Fitting a minibinder to a YdhG-like protein

How can a small helical protein grip a surface where aromatic rings, charged side chains and exposed backbone lie side by side? That is the problem posed by the strands and loops of this site on a YdhG-like domain-containing protein from Actinomycetes. All structures and outcomes here are computed, and none is an experimental measurement.

Target sequence: MEPVTDSVEDHLRTAVRSAEMTVLDGWITAELPGISRVLWRGRMWGGTEQSIIGYGRLRQPRPRGAHEDWFLIGLAEQTKHLSVYINAVEDGAYLLKQRADRLGRVKVGAAALTFTKLENLDQAEFCSLIARAHALTPEVV

Starting binder, 71 residues: MSEIEKKAYLREALEILRREGASEEAIRKGEEVYNAPEVTEDSLWEILAAIDDSIISAELQLLFAQIDVDN

Here is the predicted structure of the unmutated complex.
């Protein structure tokens, strides 16, 4: 996955779930004033091109001690659901893991939040989560 | 999607977990799911919950989103 110069706005307009993607983009950007927003693309497992809207840029530590460029927040449309990636850590654990019980009818991995319908997501708790992720990473632009 | 097709995705997942230095717990969970008679949504999320690297987590979550466990 790497950042590309393709238009985020065109990506949102042509998404299959454009209305829901646009609402989520609006909620995320409202909590991240002045943050960079760039499309990420790359081939992942299974051979298909993946696209993620990346909000903010950070240096993600890796298991082998290197760092890689990544996004603070990611938004992706999948075949059967929508996914949001929250790469903020608080007190040695991913922020998302600490708040999973509050987010509604969702599935939570390590740093990935997934839901099938926008109405399954608790909006207030989601927006609070994004705001906290930003507060924990004040240097991210 | 057939169980054989699901297991092909899981084989690829295990290759990446080992290559990228994922936790022993994540690799063990991946092996358990690969060897189970059935791949379920819950079993895929057990793997994801064991990962502690956000890049590996994002890659696996995107890969697992391609698996149709409802067939």
């Amino acid at each position: 996955m790497e950042p590309v110069t393709d238009s985020v706005e065109d990506h949102l307009r042509t998404a299959v779930r454009s209305a829901e993607m646009t609402v989520l983009d609006g909620w995320i950007t409202a909590e991240l004033p002045g943050i960079s927003r760039v499309l990420w693309r790359g081939r992942m497992w299974g051979g298909t091109e993946q696209s993620i809207i990346g909000y903010g840029r950070l240096r993600q530590p890796r298991p082998r001690g290197a760092h890689e460029d990544w996004f603070l927040i990611g938004l992706a449309e999948q075949t059967k659901h929508l996914s949001v990636y929250i790469n903020a850590v608080e007190d040695g654990a991913y922020l998302l893991k600490q708040r999973a019980d509050r987010l509604g009818r969702v599935k939570v991995g390590a740093a990935a939040l997934t839901f099938t319908k926008l109405e399954n997501l608790d909006q207030a708790e989601f927006c609070s989560l994004i705001a906290r992720a930003h507060a924990l990473t004040p240097e991210v632009v | 999607m057939s169980e054989i097709e699901k297991k092909a995705y899981l084989r690829e997942a295990l290759e990446i977990l080992r290559r990228e230095g994922a936790s022993e717990e994540a690799i063990r969970k991946g092996e358990e799911v690969y060897n189970a008679p059935e791949v379920t949504e819950d079993s895929l999320w057990e793997i994801l919950a064991a990962i502690d690297d956000s890049i590996i987590s994002a890659e696996l979550q995107l890969l697992f989103a391609q698996i149709d466990v409802d067939n």

All mutations are in the binder, and each variant is made from, and compared with, the best design so far.

L62 sits in helix 4 of the starting binder, which has no reliable modelled position on the target. Could you check whether L62N gives the target a stronger partner?

Prediction: Yes, a far stronger one, and L62N is kept. N62 hydrogen-bonds to target T48 and rests against Q50, polar neighbours that probably suit an amide better than leucine.

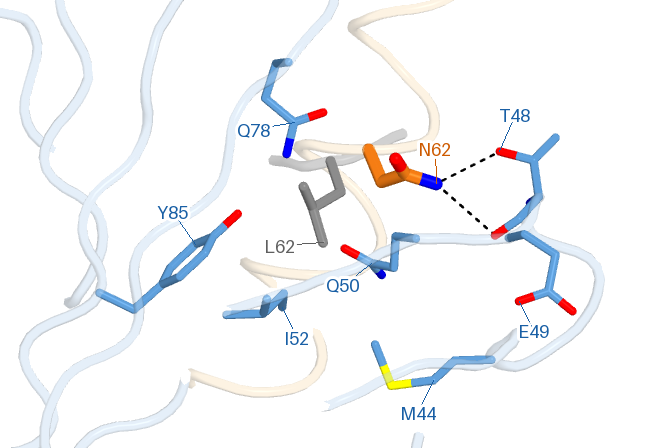
L62N beside target T48 and Q50, with the old side chain gray, the new one orange and target residues blue. These views use one predicted model apiece and draw its polar contacts as dashes; the description keeps to bonds found in a majority of the models.

I55, in helix 4, lies against target W45, Q60, R62 and W70. Does I55V help or hurt?

Prediction: It hurts badly, so I55 stays. The binder no longer docks convincingly, suggesting that isoleucine's extra carbon is needed to fill this space.

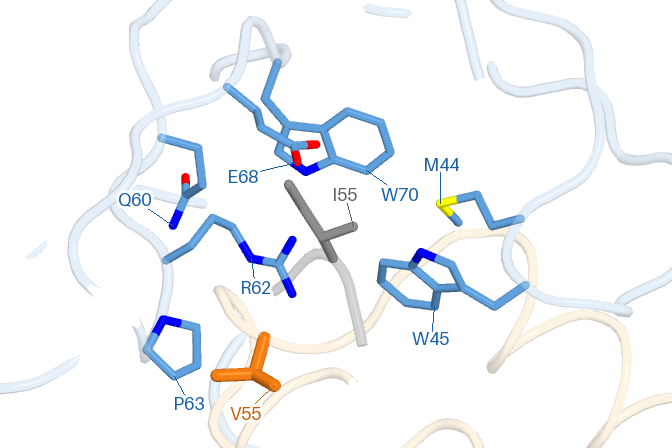
I55V laid onto the earlier pose, near target W45, Q60, R62 and W70.

E12 in helix 1 grazes target W45, G46 and G47, while A65 in helix 4 meets target Q78. What would you expect E12R+A65D to do to binding?

Prediction: Probably strengthen it, and both carry forward. R12 hydrogen-bonds to the backbone of target W45. D65 keeps the Q78 contact and bonds to the side chain and backbone of target T79. Either mutation could supply the gain.

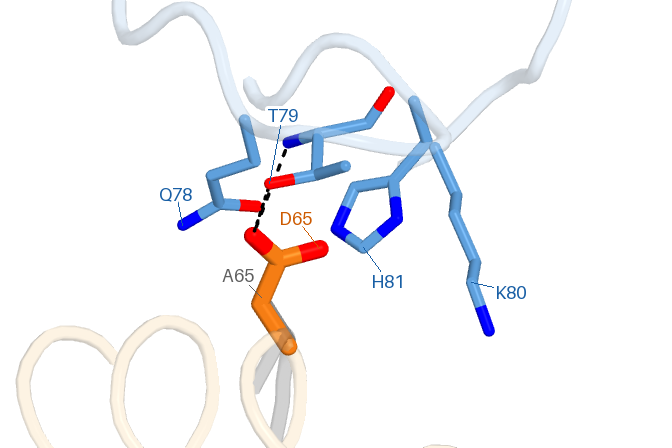
A65D beside target Q78, T79 and K80.

S54, in helix 4, hydrogen-bonds to target W70 and N87 and, through its backbone, to Y94. Does the S54M variant bind more tightly?

Prediction: No, binding is far weaker, and S54 stays. No dependable pose remains. Methionine lacks the hydroxyl and is probably too long for this spot.

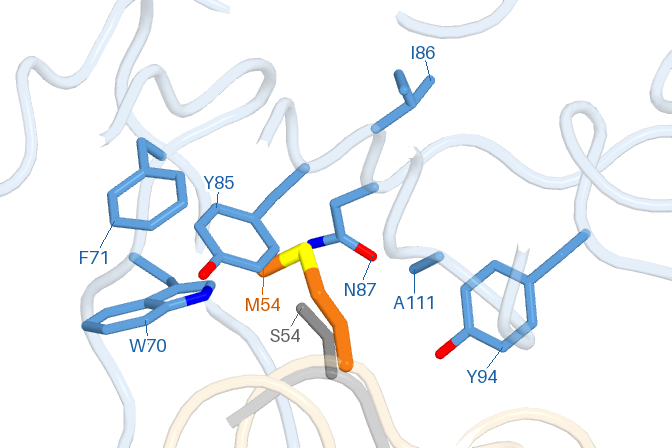
S54M among target W70, N87 and Y94.

Loop residue I51 brushes target A110. E59, in helix 4, leans on target W45 and hydrogen-bonds to T48 and Q50. Is I51L+E59Q bad news for binding?

Prediction: No, good news: binding rises, and both are kept. L51 only skims target K97 and A110, whereas Q59 meets target M44 and bonds to the W45 backbone. Binder helix 1 gains some contacts around target W45 and loses others. A neutral amide may suit this loop better, though the pair alone cannot show that.

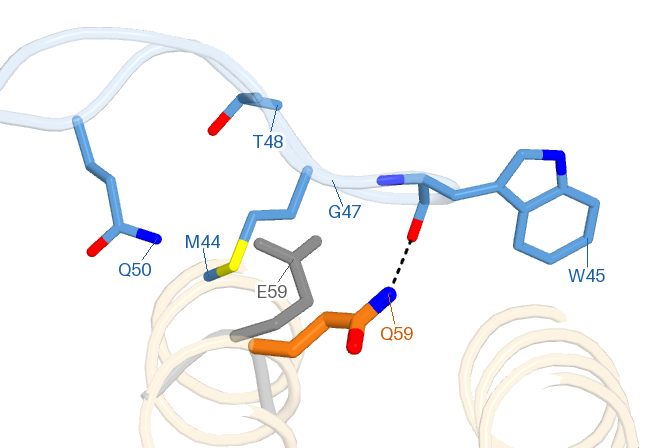
E59Q beside target M44, W45, T48 and Q50.

I16, in helix 1, rests on target W45 and G46. What is the net effect of I16N?

Prediction: A net loss in binding, so I16 stays. N16 reaches target W45 but not G46, and neighbouring contacts reshuffle. The tryptophan probably prefers a nonpolar partner here.

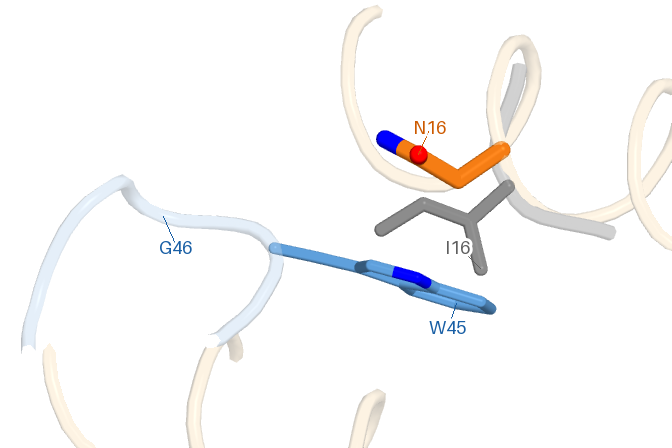
I16N beside target W45 and G46.

Q59 touches target M44 and bonds to the backbone of target W45. Would Q59E give the target a stronger partner?

Prediction: No, a far weaker one, and Q59 stays. The pose becomes uncertain, perhaps because glutamate cannot donate a hydrogen bond. Earlier designs with I51 do dock with E59, so the penalty seems to depend on context.

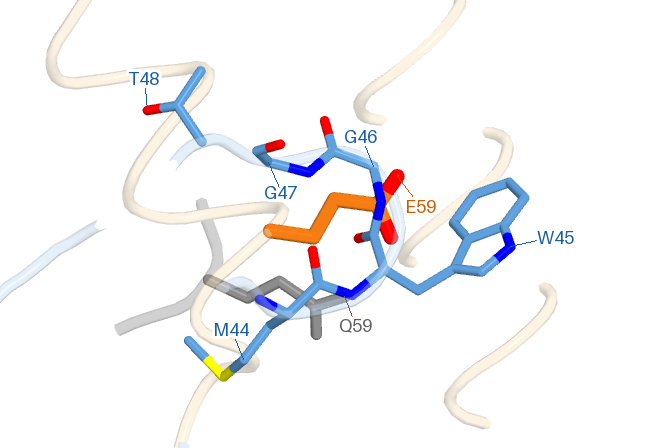
Q59E laid onto the earlier pose, near target M44 and W45.

S57, in helix 4, just reaches target Y85, A110, A111 and A112. Does S57E help or hurt?

Prediction: It helps, and S57E is kept. E57 lies against target Y85, G109, A110 and A112 and hydrogen-bonds to the backbone from A110 to A112. Its longer reach apparently outweighs a few contacts lost around target W45.

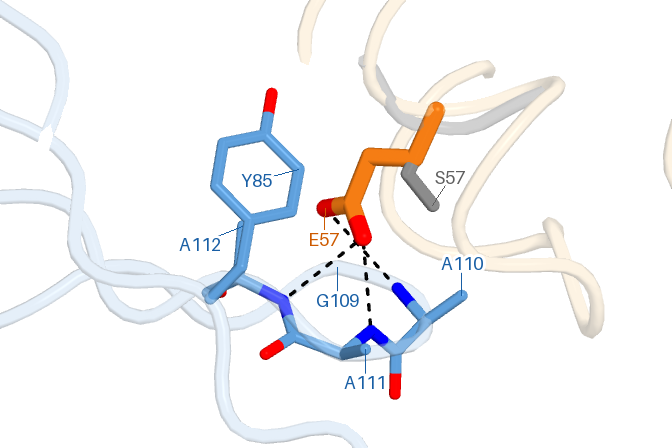
S57E beside target Y85 and G109 through A112.

E57 holds those contacts, while R12 now only grazes target W45 and G46. What should R12E+E57Q do to binding, if anything?

Prediction: Probably weaken it, so neither is kept. Q57 retains the backbone bonds but leaves target Y85, and E12 merely brushes target G46. The lost ring contact or either change of charge could be responsible.

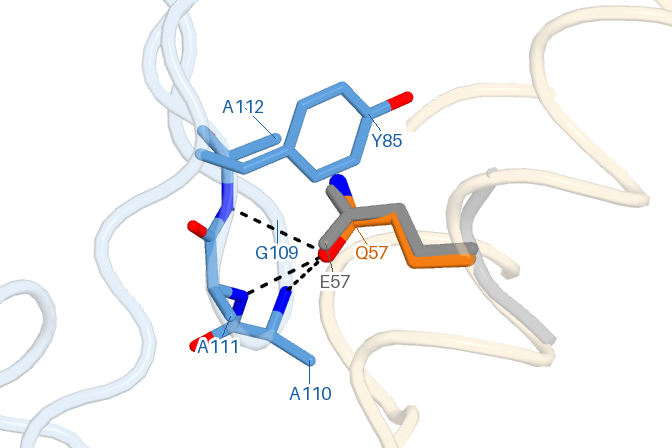
E57Q beside target Y85 and G109 through A112.

Loop residue G21 lightly touches target P63 and R64, and I56 in helix 4 skims target R62 and P63. Does G21D+I56Q bind more tightly than the best design so far?

Prediction: No, binding is much weaker, and both are dropped. No reliable pose emerges, which such faint contacts do not explain. The binder's own fold may need glycine's flexibility or isoleucine's nonpolar bulk.

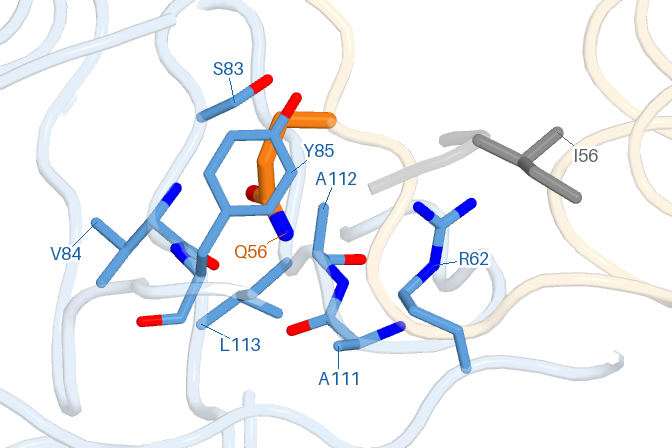
I56Q laid onto the earlier pose, with target R62, Y85 and A111.

E38, in a loop, has no lasting contact with the target. Is E38T bad news for binding?

Prediction: No, it is neutral news, and E38 stays. Threonine is similarly out of contact, which probably explains the indifference.

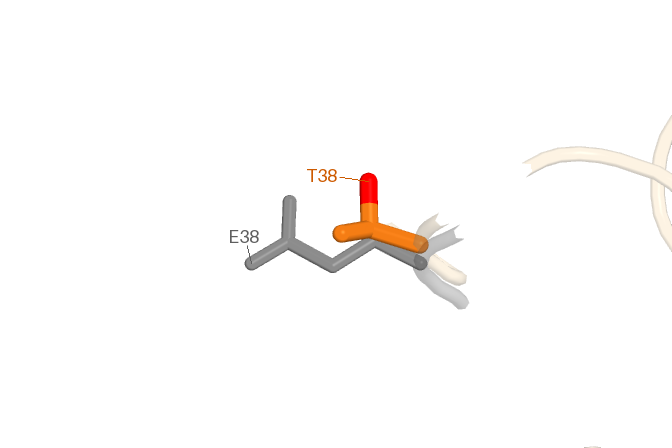
E38T, with no target residue close enough to draw.

E57 lies against target Y85 and bonds to the backbone from A110 to A112. What is the net effect of E57Y?

Prediction: Essentially none, so E57 stays. Tyrosine loses those hydrogen bonds but still covers target Y85, G109, A110 and A112. Filling this space may matter most, although a new backbone bond between binder L51 and target A110 could be compensating.

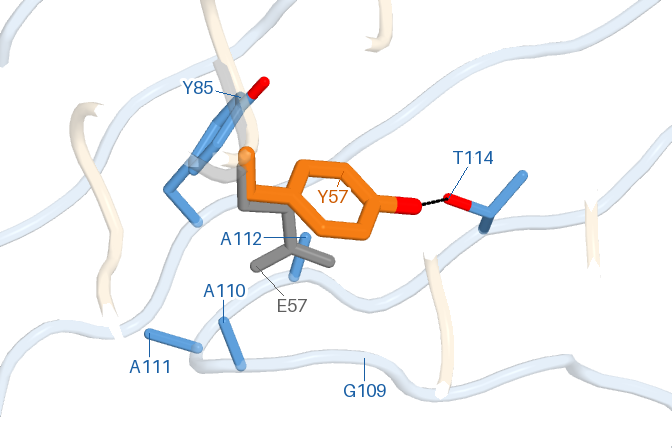
E57Y beside target Y85, A110 and A112.

In the loop before helix 4, L51 grazes target K97 and A110, while D53 touches target P63 and forms a salt bridge with R62. Could you check whether L51F+D53N makes a stronger partner?

Prediction: No, a much weaker one, and neither is kept. F51 remains peripheral, while N53 trades its contacts for a bond to the backbone of target P61. The lost salt bridge is a plausible cause, but phenylalanine's bulk cannot be excluded.

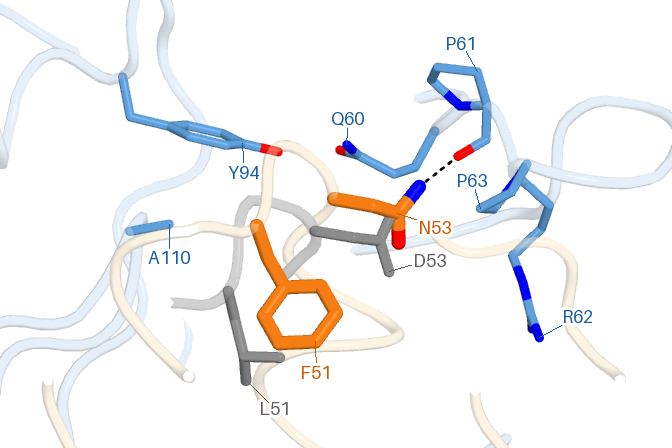
L51F+D53N with target P61, R62, P63 and A110.

A58, in helix 4, sits against target W70 and Y85, and its backbone bonds to target Q50. Does A58N help or hurt?

Prediction: Neither, and A58 stays. N58 keeps both ring contacts and hydrogen-bonds to target Q50 and Y85. Those bonds may only repay the cost of stripping water from the amide.

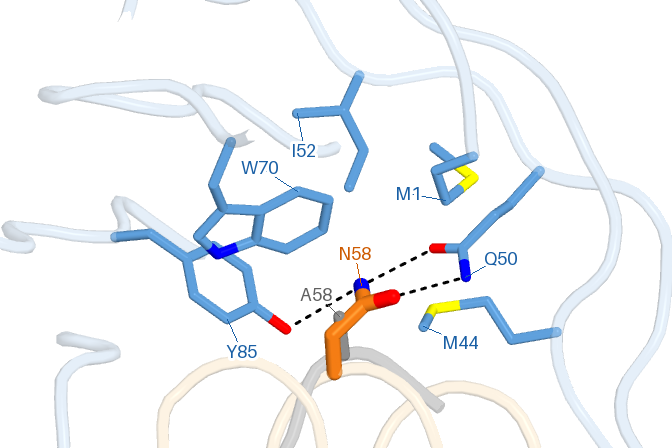
A58N among target Q50, W70 and Y85.

N62 now rests on target M44 and Q50, and D70, in the binder's tail, forms a salt bridge with target K80. What would you expect from N62T+D70Q?

Prediction: Probably no change in binding, so neither is kept. T62 touches target M44 and T48 and bonds to Q50, while Q70 loses contact. A small polar residue seems sufficient at 62, though opposing effects could cancel.

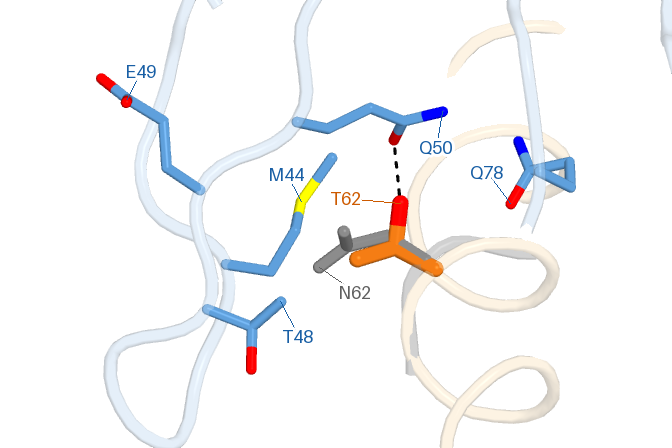
N62T beside target M44, T48 and Q50.

S54 still hydrogen-bonds to target W70, N87 and Y94. Does the S54D variant bind more tightly?

Prediction: No, binding is far weaker, and S54 stays. D54 touches target Y94 and A110 and forms a salt bridge with K97, but serine's bonds vanish, as do helix 1's links to target R62 and R64. A new charge pair apparently cannot replace that network.

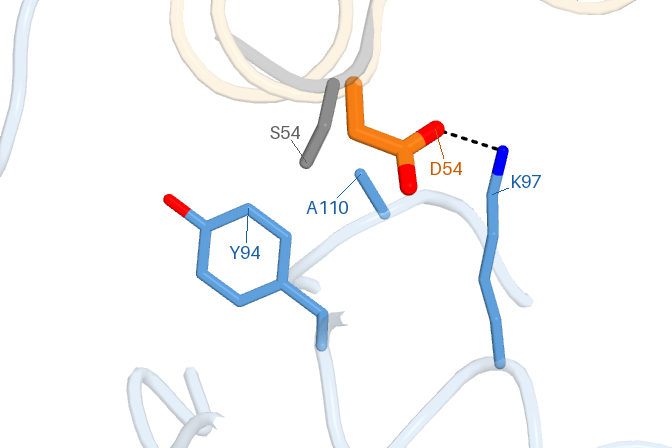
S54D with the old binder laid onto the new pose, near target Y94, K97 and A110.

D70 pairs with target K80. Is D70G bad news for binding?

Prediction: No, the news is neutral, and D70 stays. Glycine makes no lasting contact, so this salt bridge seems dispensable, perhaps because the tail is mobile and exposed to water.

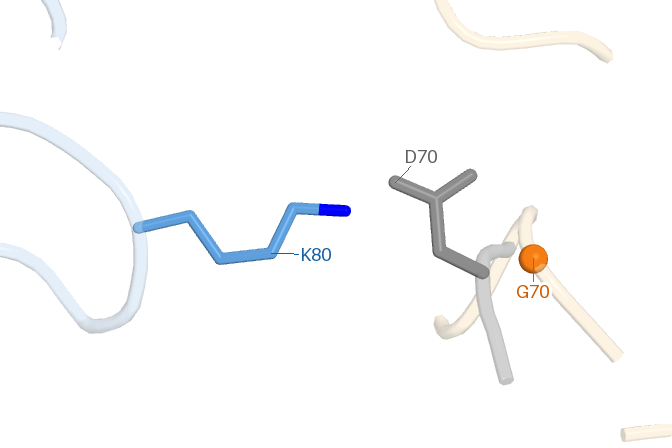
D70G beside target K80.

E20, in helix 1, forms a salt bridge with target R62. What is the net effect of E20V?

Prediction: A net loss in binding, so E20 stays. V20 only brushes target P63 and R64, and binder D53 no longer nestles against target R62. This arginine appears to favor acidic partners.

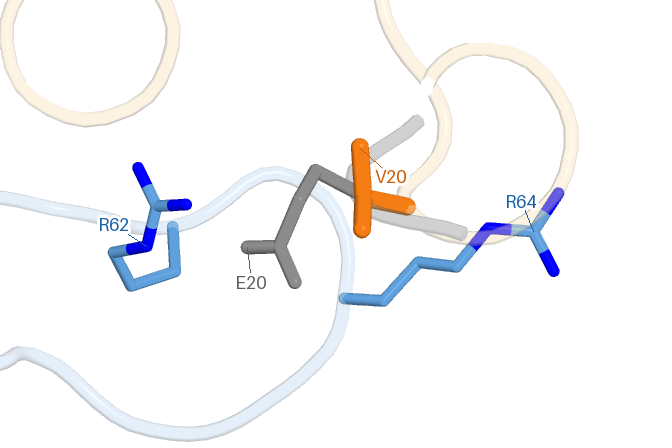
E20V beside target R62 and R64.

The binder's own W45, in helix 3, lies on target K107 and T114, while E57 engages target Y85 and G109 through A112. Would W45A+E57S give the target a stronger partner?

Prediction: No, a far weaker one, and both are dropped. A45 loses contact, S57 hardly reaches the target, and binder Q61 loses its bonds to target S83 and T114. Serine already ranks below glutamate at 57, so the tryptophan's share of the loss is unknown.

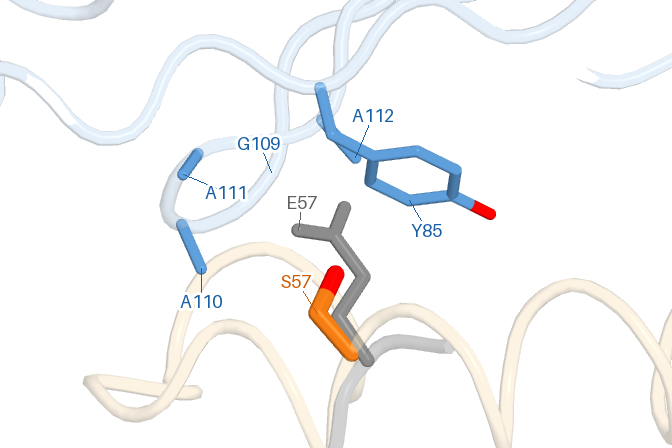
E57S beside target Y85 and G109 through A112.

The best design overall carries E12R+I51L+S57E+E59Q+N62 in place of L62, together with A65D. Its modelled interface is well defined, and it is predicted to bind far better than the start.

Final sequence: MSEIEKKAYLRRALEILRREGASEEAIRKGEEVYNAPEVTEDSLWEILAALDDSIIEAQLQNLFDQIDVDN

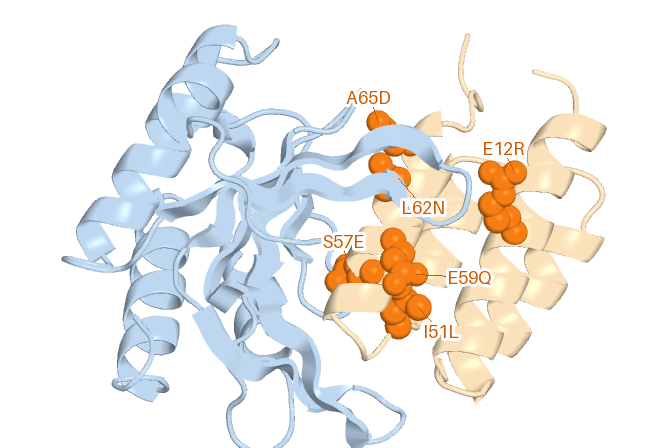
The final complex, with the target pale blue, the binder pale orange and side chains that differ from the start as orange spheres.

What does this target want from a binder? The predictions favor an interface carried by helix 4: serine at 54 to bond with target W70 and N87, isoleucine at 55, a side chain at 57 that packs against target Y85, neutral glutamine at 59, and a small polar residue at 62. Around it, they favor a nonpolar residue at 16 against target W45 and an acid at 20 facing target R62. Binder R12, W45, D53 and D65 also look useful, though their support comes only from paired mutations.

Binder positions 38, 58 and 70 tolerate the changes tried. The predictions argue against bulk or negative charge at 54, shorter side chains at 55 or 57, glutamate at 59 and leucine at 62. They also caution against counting on an added hydrogen bond or salt bridge, especially one that displaces an existing fit.